The target is a KTSC domain-containing protein from Enterobacterales, a small domain of strands and helices. The binder is a nanobody, a single antibody domain that reaches its target mainly through loops. Here it uses two of them, CDR2 and CDR3, and its residues are numbered sequentially along the chain.

Target sequence: MERYKNLGGTSGVVCYEIAGDAITVEFQDGSAYLYNSMKPGLRAVQQMQQLASTGRGLNSFINTRVRKNYARKLR

The site on the target is mixed in character. Its strands supply V14, E26, F27, G30, S31, Y33, Y35 and K73, and its helices supply N59, S60, I62 and N63. Loops complete it with G9, T10, S11, G12, Q28, D29, R67, K68 and Y70. A binder therefore meets aromatic surface, small polar groups, acids at E26 and D29, and bases at R67, K68 and K73.

Starting nanobody sequence: QVQLVESGGGLVQAGGSLRLSCAVSGRTFSINAVGWFRQAPGKEREFVATIWWRRGNTLYADSVKGRFTISRDTAKNMVFLQMNSLKIEDTALYYCAVNEDPFNDGYNKPEKYDYWGQGTQVTVSS

The predicted pose of the binder on its target:
């Protein structure tokens, strides 16, 4: 996984992994979630991939637009 | 229901030290992060520090970096704030607060915390 830059300094996202049309995100509590074109959908995943690479806004996007609409809880 | 009880406040001279404690109790909750906030009379509640429970990562307000240290004891469900080199400006009612939602962001914002203590007073004199 790649470490999230956390440019805003206050995010609970620790790291992520981009693979094809999917992203895996790990949070401070050690939980990790798979997001793909099924859940939350390709448009949302593409936005998440862009925000993850930028290092700002990913957690806000998850908190406000995605919430529990992940494909699978990995851990 | 989660309950938080702060202790360790008091009167201290400028340049001195205090250690605040926060005991977290209650049933059926998941601690994600614990924060310290403070409020001086006539001012809004101000972020001081946060610790993420599992990983132990920390976040500090710029005004306290290098002087304050947040820590936790996961076995006792306690969080501590070691306050060194205290200044008159540190005078405030200090609150601890718990966040339970790992999807939340902005851990320096009071509205992101689900449960709050009653507060403990810290008064710094010259």
């Amino acid at each position: 996984m790649e470490r999230y830059k956390n440019l805003g300094g206050t995010s609970g996202v620790v790291c992520y992994e981009i693979a094809g049309d999917a992203i895996t995100v790990e949070f401070q509590d050690g939980s990790a979630y798979l997001y793909n074109s099924m859940k939350p959908g390709l448009r949302a995943v593409q936005q998440m991939q862009q925000l993850a690479s930028t290092g700002r806004g990913l957690n806000s996007f998850i908190n406000t637009r995605v919430r529990k609409n992940y494909a699978r809880k990995l851990r | 229901q989660v309950q938080l009880v702060e202790s360790g406040g008091g009167l201290v001279q400028a340049g001195g030290s205090l250690r605040l404690s926060c005991a977290v109790s209650g049933r059926t909750f998941s601690i994600n992060a614990v924060g310290w906030f403070r409020q001086a009379p006539g001012k809004e509640r101000e972020f001081v520090a946060t610790i993420w429970w599992r990983r132990g990562n920390t976040l500090y307000a710029d005004s306290v970096k290098g002087r304050f240290t947040i820590s936790r004891d996961t076995a006792k469900n306690m969080v501590f704030l070691q306050m060194n080199s205290l200044k008159i400006e540190d005078t405030a009612l200090y609150y601890c607060a718990v966040n339970e939602d790992p999807f939340n962001d902005g851990y320096n914002k009071p509205e992101k915390y689900d449960y709050w203590g009653q507060g403990t007073q810290v008064t710094v004199s010259s």

Every structure and outcome below is computed, not measured, so real binding may turn out differently. Each design is compared with the incumbent, the best design so far, and replaces it only if it is predicted to bind better.

## Design 1: D105F

D105 sits in CDR3. In the starting design it packs against the target's N59 and S60 and hydrogen-bonds to N63. The mutation D105F replaces this small acid with a large, nonpolar aromatic ring.

The comment to attach to D105F is that it is predicted to hurt binding, and by a wide margin. The starting design remains the incumbent. The model finds no reliable placement for F105, so no new contacts can be read. A likely reason is that phenylalanine cannot make the hydrogen bond to N63 that aspartate makes.

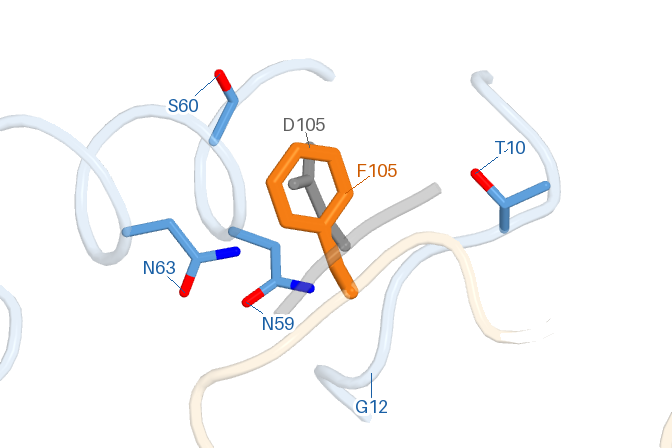
Close-up of D105F, with the old side chain in gray, the new one in orange and target residues T10, G12, N59, S60 and N63 in blue. Dashes in these pictures mark polar contacts in a single prediction; the discussion ignores those that don't recur across predictions.

## Design 2: R55M and P102K

Two loops change together. In CDR2, R55 packs on the target's V14 and Q28 and forms a salt bridge with E26. In CDR3, P102 packs on D29. R55M gives up a positive charge, while P102K introduces one.

If the binder is given R55M and P102K, it is predicted to bind the target better. This design becomes the new incumbent. M55 keeps only the packing on Q28. K102 packs on D29 and Y33, forms a salt bridge with D29 and hydrogen-bonds to S31 and Y33, although it also lies close to the like-charged K73. Nearby, F103 now packs on K68 too, while R54 loses its packing on G30. The new charge pairing with D29 probably helps, but the two mutations arrive together and their shares cannot be separated.

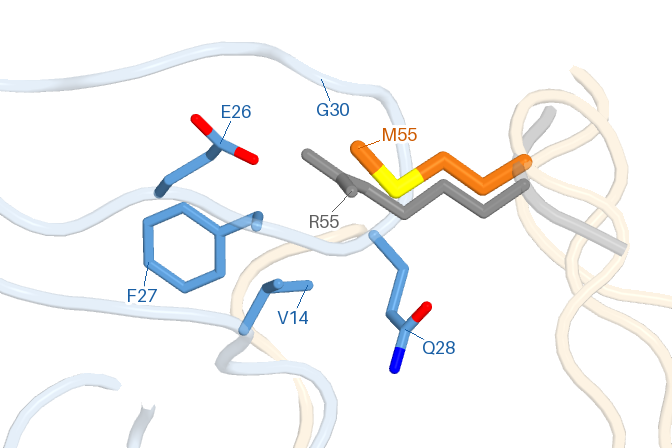
Close-up of R55M, with target residues V14, E26, F27, Q28 and G30.

## Design 3: W52F, M55R and K102P

This design restores the starting residues at 55 and 102 and adds a mutation at W52, a CDR2 residue that packs on the target's G12 and Q28. M55 also packs on Q28, and K102 holds D29, S31 and Y33 as just described.

The entry for W52F, M55R and K102P reads: predicted to be strongly unfavorable for binding. The incumbent stays. None of the three new side chains has a dependable modelled position. Losing the lysine's charge opposite D29 may contribute, but this design alone cannot divide the blame.

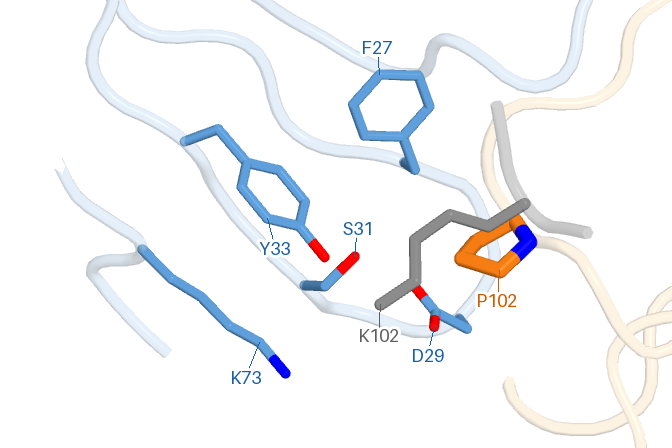
Close-up of K102P, with target residues F27, D29, S31, Y33 and K73.

## Design 4: W52F and N104K

W52F returns, now paired with a mutation in CDR3. W52 packs on the target's G12 and Q28, while N104 uses its backbone to hydrogen-bond to N59. N104K adds length and a positive charge.

With W52F and N104K, this binder is predicted to grip the target far worse. The incumbent stays. F52 still packs on Q28 but no longer on G12. K104 only grazes N59 and N63, and the neighboring G106 loses its backbone hydrogen bond to T10. The smaller ring at 52 may cover less of the target, but the pair leaves the role of K104 open.

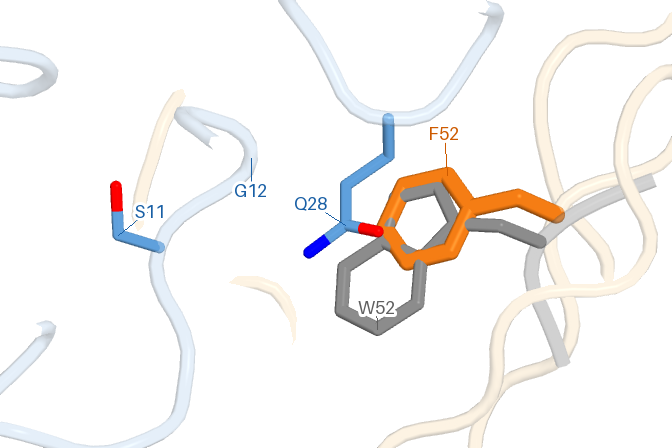
Close-up of W52F, with target residues S11, G12 and Q28.

## Design 5: W52F

Here W52F stands alone. The tryptophan it removes packs on the target's G12 and Q28.

For W52F by itself, the comment is again that it is expected to hurt binding severely. The incumbent stays. F52 keeps Q28 and loses G12, and the neighborhood shifts. M55 moves its packing from Q28 to D29, N57 trades its packing on Q28 for a hydrogen bond to that residue's backbone, and G106 again loses its backbone bond to T10. Phenylalanine is aromatic too, so the likely shortfall is size.

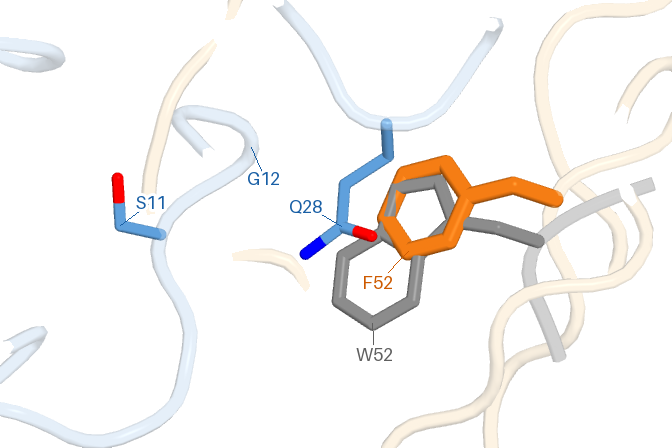
Close-up of W52F on its own, with target residues S11, G12 and Q28.

## Design 6: D105I and Y107R

Both mutations fall in CDR3. D105 packs on the target's N59 and S60 and hydrogen-bonds to N63. Y107 contributes a backbone-to-backbone hydrogen bond with T10. D105I brings in a nonpolar side chain, and Y107R a long, charged one.

If the binder is given D105I and Y107R, it is predicted to bind the target much worse. The incumbent stays. Neither new residue settles into a trustworthy position. Isoleucine, like phenylalanine, cannot replace aspartate's hydrogen bond to N63, though the effect of Y107R is not isolated.

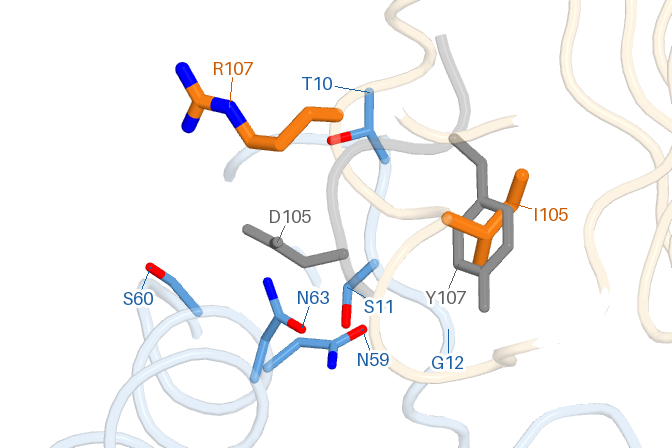
Close-up of D105I and Y107R, laid onto the earlier design's pose, with target residues T10, S11, G12, N59, S60 and N63.

## Design 7: K102Y

K102 packs on the target's D29 and Y33, pairs its charge with D29, and hydrogen-bonds to S31 and Y33, with K73 close by. K102Y replaces the flexible, charged chain with a neutral aromatic one.

The entry for K102Y: predicted to be strongly unfavorable for binding. The incumbent stays. The model gives Y102 no clear position. Tyrosine can hydrogen-bond but has no positive charge to offer D29, which is the probable weakness.

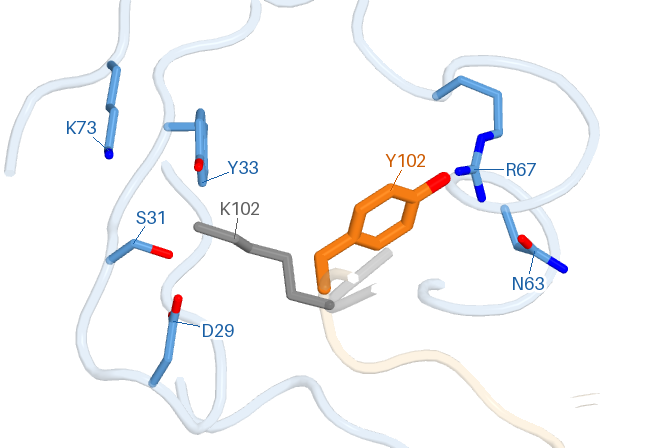
Close-up of K102Y, laid onto the earlier design's pose, with target residues D29, S31, Y33, N63, R67 and K73.

## Design 8: F103L, N104S and N108Y

Three CDR3 residues change. F103 packs on the target's F27, Y33, I62, R67, K68 and Y70, and its backbone hydrogen-bonds to N59. The backbone of N104 also bonds to N59, and N108 packs on T10.

With F103L, N104S and N108Y, this binder is predicted to grip the target far worse. The incumbent stays. No new side chain is placed with confidence. Leucine lacks the aromatic ring that F103 brings to F27, Y33 and Y70, a plausible loss, but three simultaneous mutations prevent a firm assignment.

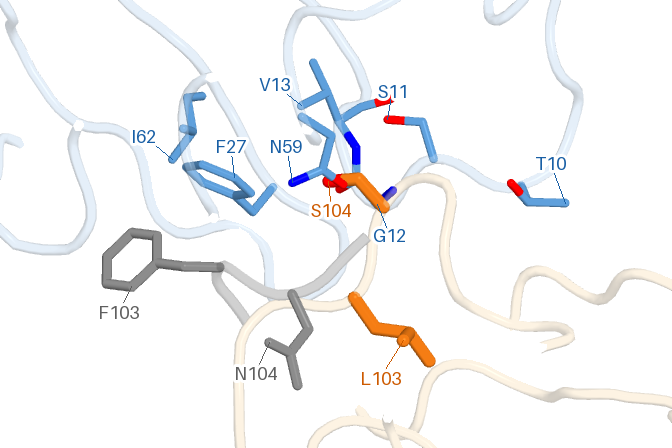
Close-up of F103L and N104S, laid onto the earlier design's pose, with target residues T10, S11, G12, V13, F27, N59 and I62.

## Design 9: R54H, N104K and G106N

R54, in CDR2, packs on the target's D29. In CDR3, N104 hydrogen-bonds to N59 through its backbone, and G106 shares a backbone-to-backbone bond with T10. The mutations are R54H, N104K and G106N.

The comment for R54H, N104K and G106N is that together they are predicted to help binding. This design becomes the new incumbent. H54 still packs on D29, and K104 keeps the backbone bond to N59. N106 keeps its backbone bond to T10 and gains a further hydrogen bond to that residue. W52 also packs on S11 now, and D105 on N63. The polar side chain that N106 adds beside T10 may help, but the gain belongs to the trio.

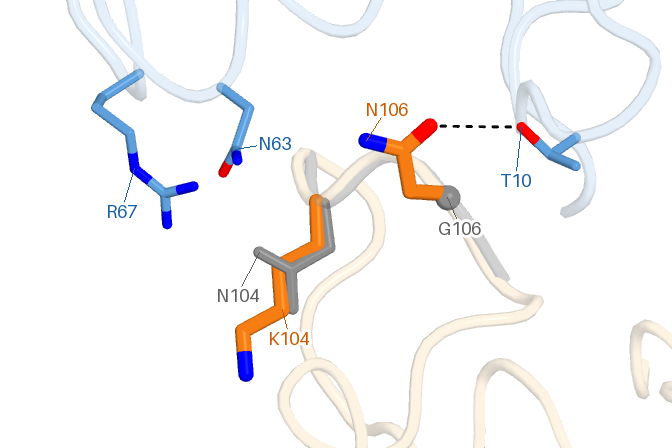
Close-up of N104K and G106N, with target residues T10, N63 and R67.

## Design 10: D105E

D105 now packs on the target's N59, S60 and N63 and hydrogen-bonds to N63. D105E keeps the negative charge and lengthens the side chain.

If the binder is given D105E, it is predicted to bind the target much worse. The incumbent stays. E105 packs on N59 and S60 and hydrogen-bonds to both the side chain and the backbone of S60, but its contacts with N63 are gone. Elsewhere, W52 loses S11 and Y107 loses its backbone bond to T10. The added length seems to be the problem, since the charge is unchanged.

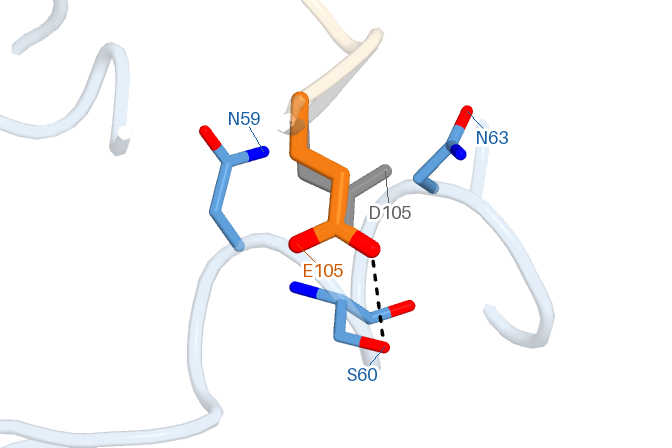
Close-up of D105E, with target residues N59, S60 and N63.

## Design 11: D105N

The same aspartate, with the same contacts to N59, S60 and N63, is now replaced by a residue of nearly equal size. D105N removes the charge and keeps a polar side chain.

The entry for D105N: predicted to be strongly unfavorable for binding. The incumbent stays. N105 has no reliable modelled position. Because size barely changes, the missing negative charge is the likely cause.

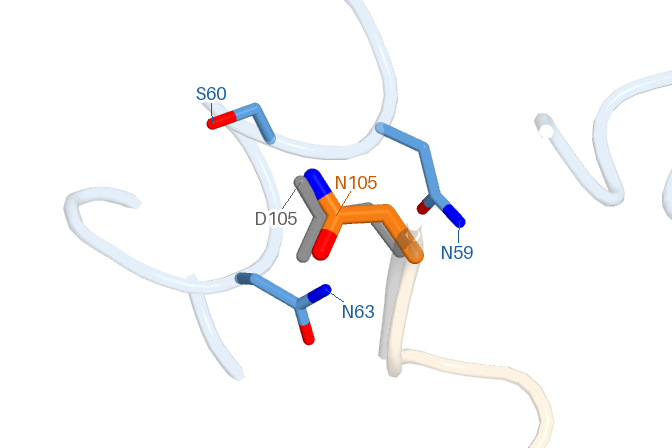
Close-up of D105N, with target residues N59, S60 and N63.

## Design 12: D101N, K104E and N106K

D101 forms a salt bridge with the target's R67. K104 bonds to N59 through its backbone, and N106 bonds to T10 through its backbone and a further hydrogen bond. D101N removes a charge, K104E reverses one and N106K adds one.

With D101N, K104E and N106K, this binder is predicted to grip the target far worse. The incumbent stays. None of the three replacements is confidently positioned. Asparagine cannot form the salt bridge to R67, which may matter, though the mutations are not tested separately.

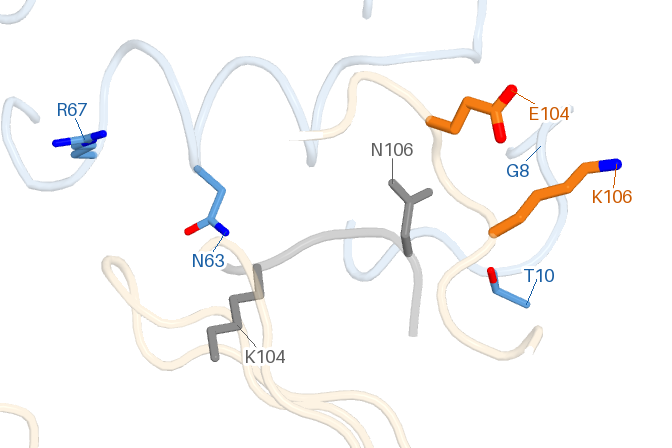
Close-up of N106K and K104E, with target residues G8, T10, N63 and R67.

## Design 13: L59H and K104W

L59, in CDR2, packs on the target's T10, and K104 makes its backbone bond to N59. L59H swaps a nonpolar side chain for a more polar ring, while K104W swaps a charged chain for a bulky aromatic one.

The comment for L59H and K104W is that they are predicted to hurt binding badly. The incumbent stays. The model commits to no position for either residue, so the contacts do not show which mutation matters more.

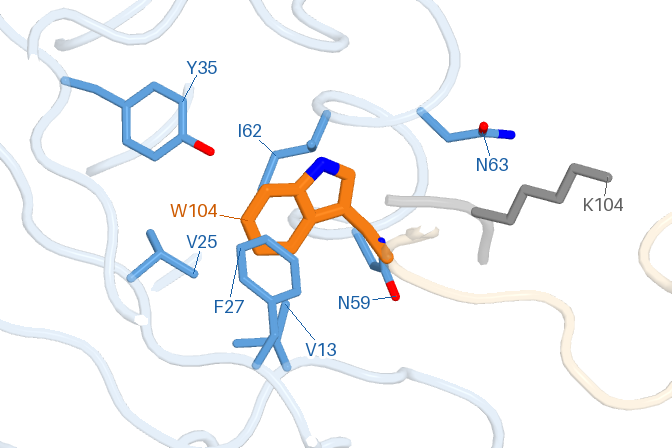
Close-up of K104W, laid onto the earlier design's pose, with target residues V13, V25, F27, Y35, N59, I62 and N63.

## Design 14: L59R, F103M and N108D

L59 and N108 both pack on the target's T10. F103 packs on F27, Y33, I62, K68 and Y70, with its backbone bonded to N59. L59R and N108D introduce opposite charges, and F103M replaces an aromatic ring with a flexible nonpolar chain.

If the binder is given L59R, F103M and N108D, it is predicted to bind the target much worse. The incumbent stays. No replacement has a dependable position. Methionine lacks phenylalanine's aromatic ring, a possible factor among three.

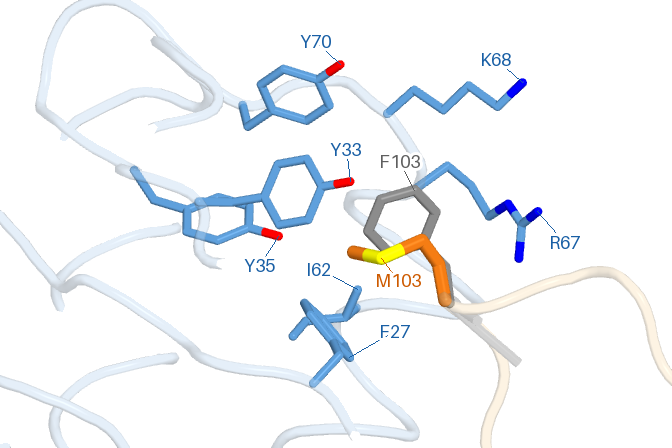
Close-up of F103M, laid onto the earlier design's pose, with target residues F27, Y33, Y35, I62, R67, K68 and Y70.

## Design 15: W52F

W52F is tried again in the current incumbent, where W52 packs on the target's S11, G12 and Q28.

The entry for W52F in this setting: predicted to be strongly unfavorable for binding. The incumbent stays. This time F52 has no clear modelled position at all. The smaller ring again seems a poor substitute for tryptophan.

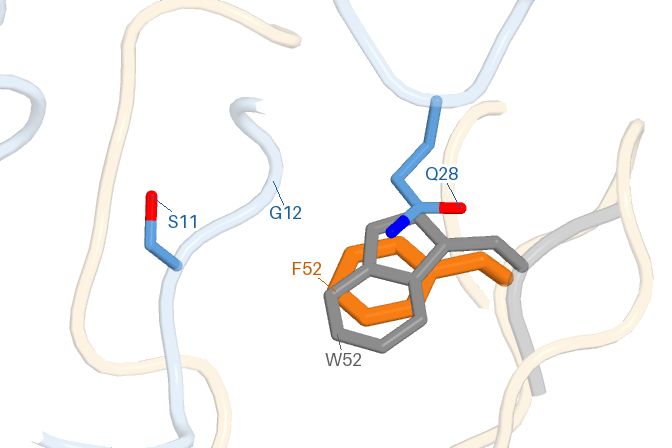
Close-up of W52F in the later design, with target residues S11, G12 and Q28.

## Design 16: K112T

K112 lies toward the end of CDR3 and makes only slight contact with the target's N63. K112T exchanges its long, charged side chain for a short, neutral one.

With K112T, this binder is predicted to grip the target far better. It becomes the new incumbent. T112 itself makes no steady contact with the target. Instead, F103 now also packs on R67, and Y107 on G12. These modest gains do not fully explain so large a predicted effect.

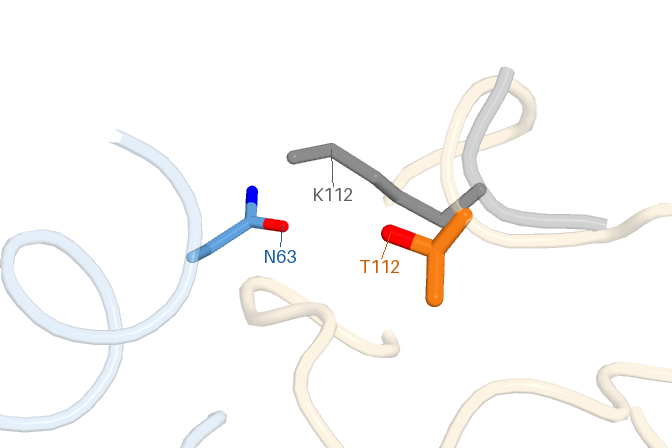
Close-up of K112T, with target residue N63.

## Design 17: L59D

L59 still packs on the target's T10. L59D puts a short, negatively charged side chain in its place.

The comment for L59D is that it is predicted to hurt binding severely. The incumbent stays. D59 only brushes T10. W52 shifts onto T10 and gives up S11 and G12, while M55 leaves Q28 for D29. Aspartate probably cannot replace leucine's nonpolar packing.

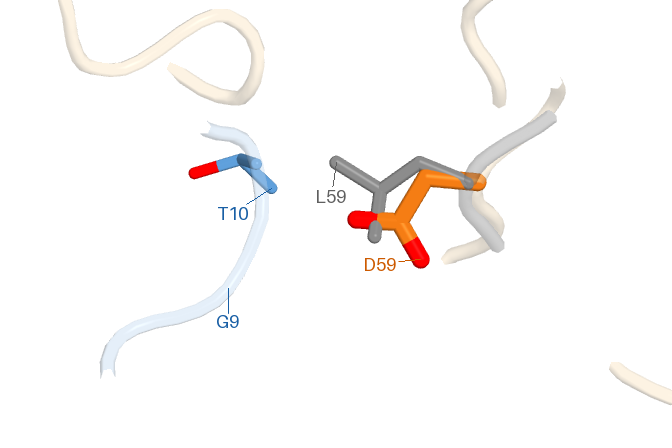
Close-up of L59D, with target residues G9 and T10.

## Design 18: K102Y, F103T and D105P

Three CDR3 positions change at once. K102 holds the target's D29, S31 and Y33 and now packs on F27 too. F103 packs on F27, Y33, I62, R67, K68 and Y70, with a backbone bond to N59. D105 packs on N59 and S60 and hydrogen-bonds to N63.

If the binder is given K102Y, F103T and D105P, it is predicted to bind the target much worse. The incumbent stays. None of the new residues is placed reliably. The set removes the charges at both 102 and 105, a likely handicap, while the share due to F103T remains unknown.

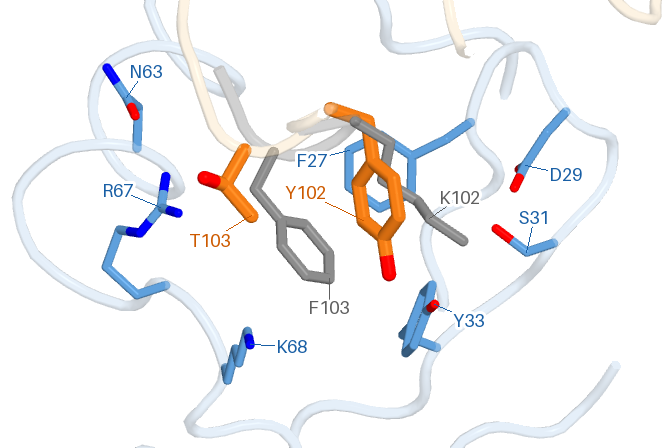
Close-up of K102Y and F103T, laid onto the earlier design's pose, with target residues F27, D29, S31, Y33, N63, R67 and K68.

## The best design

The incumbent after the last comparison is the K112T design, which also carries R54H, R55M, P102K, N104K and G106N. It is predicted to bind far better than the starting nanobody, with a confidently modelled interface.

Final nanobody sequence: QVQLVESGGGLVQAGGSLRLSCAVSGRTFSINAVGWFRQAPGKEREFVATIWWHMGNTLYADSVKGRFTISRDTAKNMVFLQMNSLKIEDTALYYCAVNEDKFKDNYNKPETYDYWGQGTQVTVSS

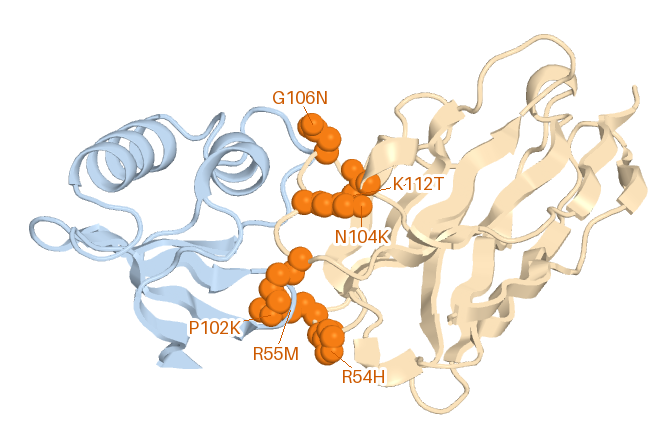
The whole final complex, with the target in pale blue, the binder in pale orange, and side chains that differ from the start shown as orange spheres.

## What this target wants from a binder

The predictions favor a short, negatively charged side chain at 105, facing the target's N59, S60 and N63. Glutamate and asparagine each fare far worse alone, which suggests that both length and charge matter. Nonpolar replacements also appear only in much weaker designs.

At 52, the predictions favor tryptophan's full size over S11, G12 and Q28, since phenylalanine alone does much worse in two different incumbents. At 59, they favor a nonpolar side chain against T10. Aspartate alone is strongly unfavorable there, and histidine and arginine appear only in poor combinations. At 102, a positive charge suits D29 despite the nearby K73, and tyrosine alone is a poor replacement.

Other lessons are less certain. An aromatic ring at 103 fits the surface around F27, Y33 and Y70, but its replacements are never tested alone. The same caution applies to the acid at 101, opposite R67. M55 arrives with K102, and H54, K104 and N106 arrive together, so their individual worth is unknown. The backbone bonds from 103 and 104 to N59, and from 106 and 107 to T10, look worth preserving.

At 112, the predictions favor a small, neutral threonine over lysine, though the contacts leave the reason open. Above all, they advise against trimming W52, altering the charge or length at 105, placing an acid at 59, or giving up the positive charge at 102.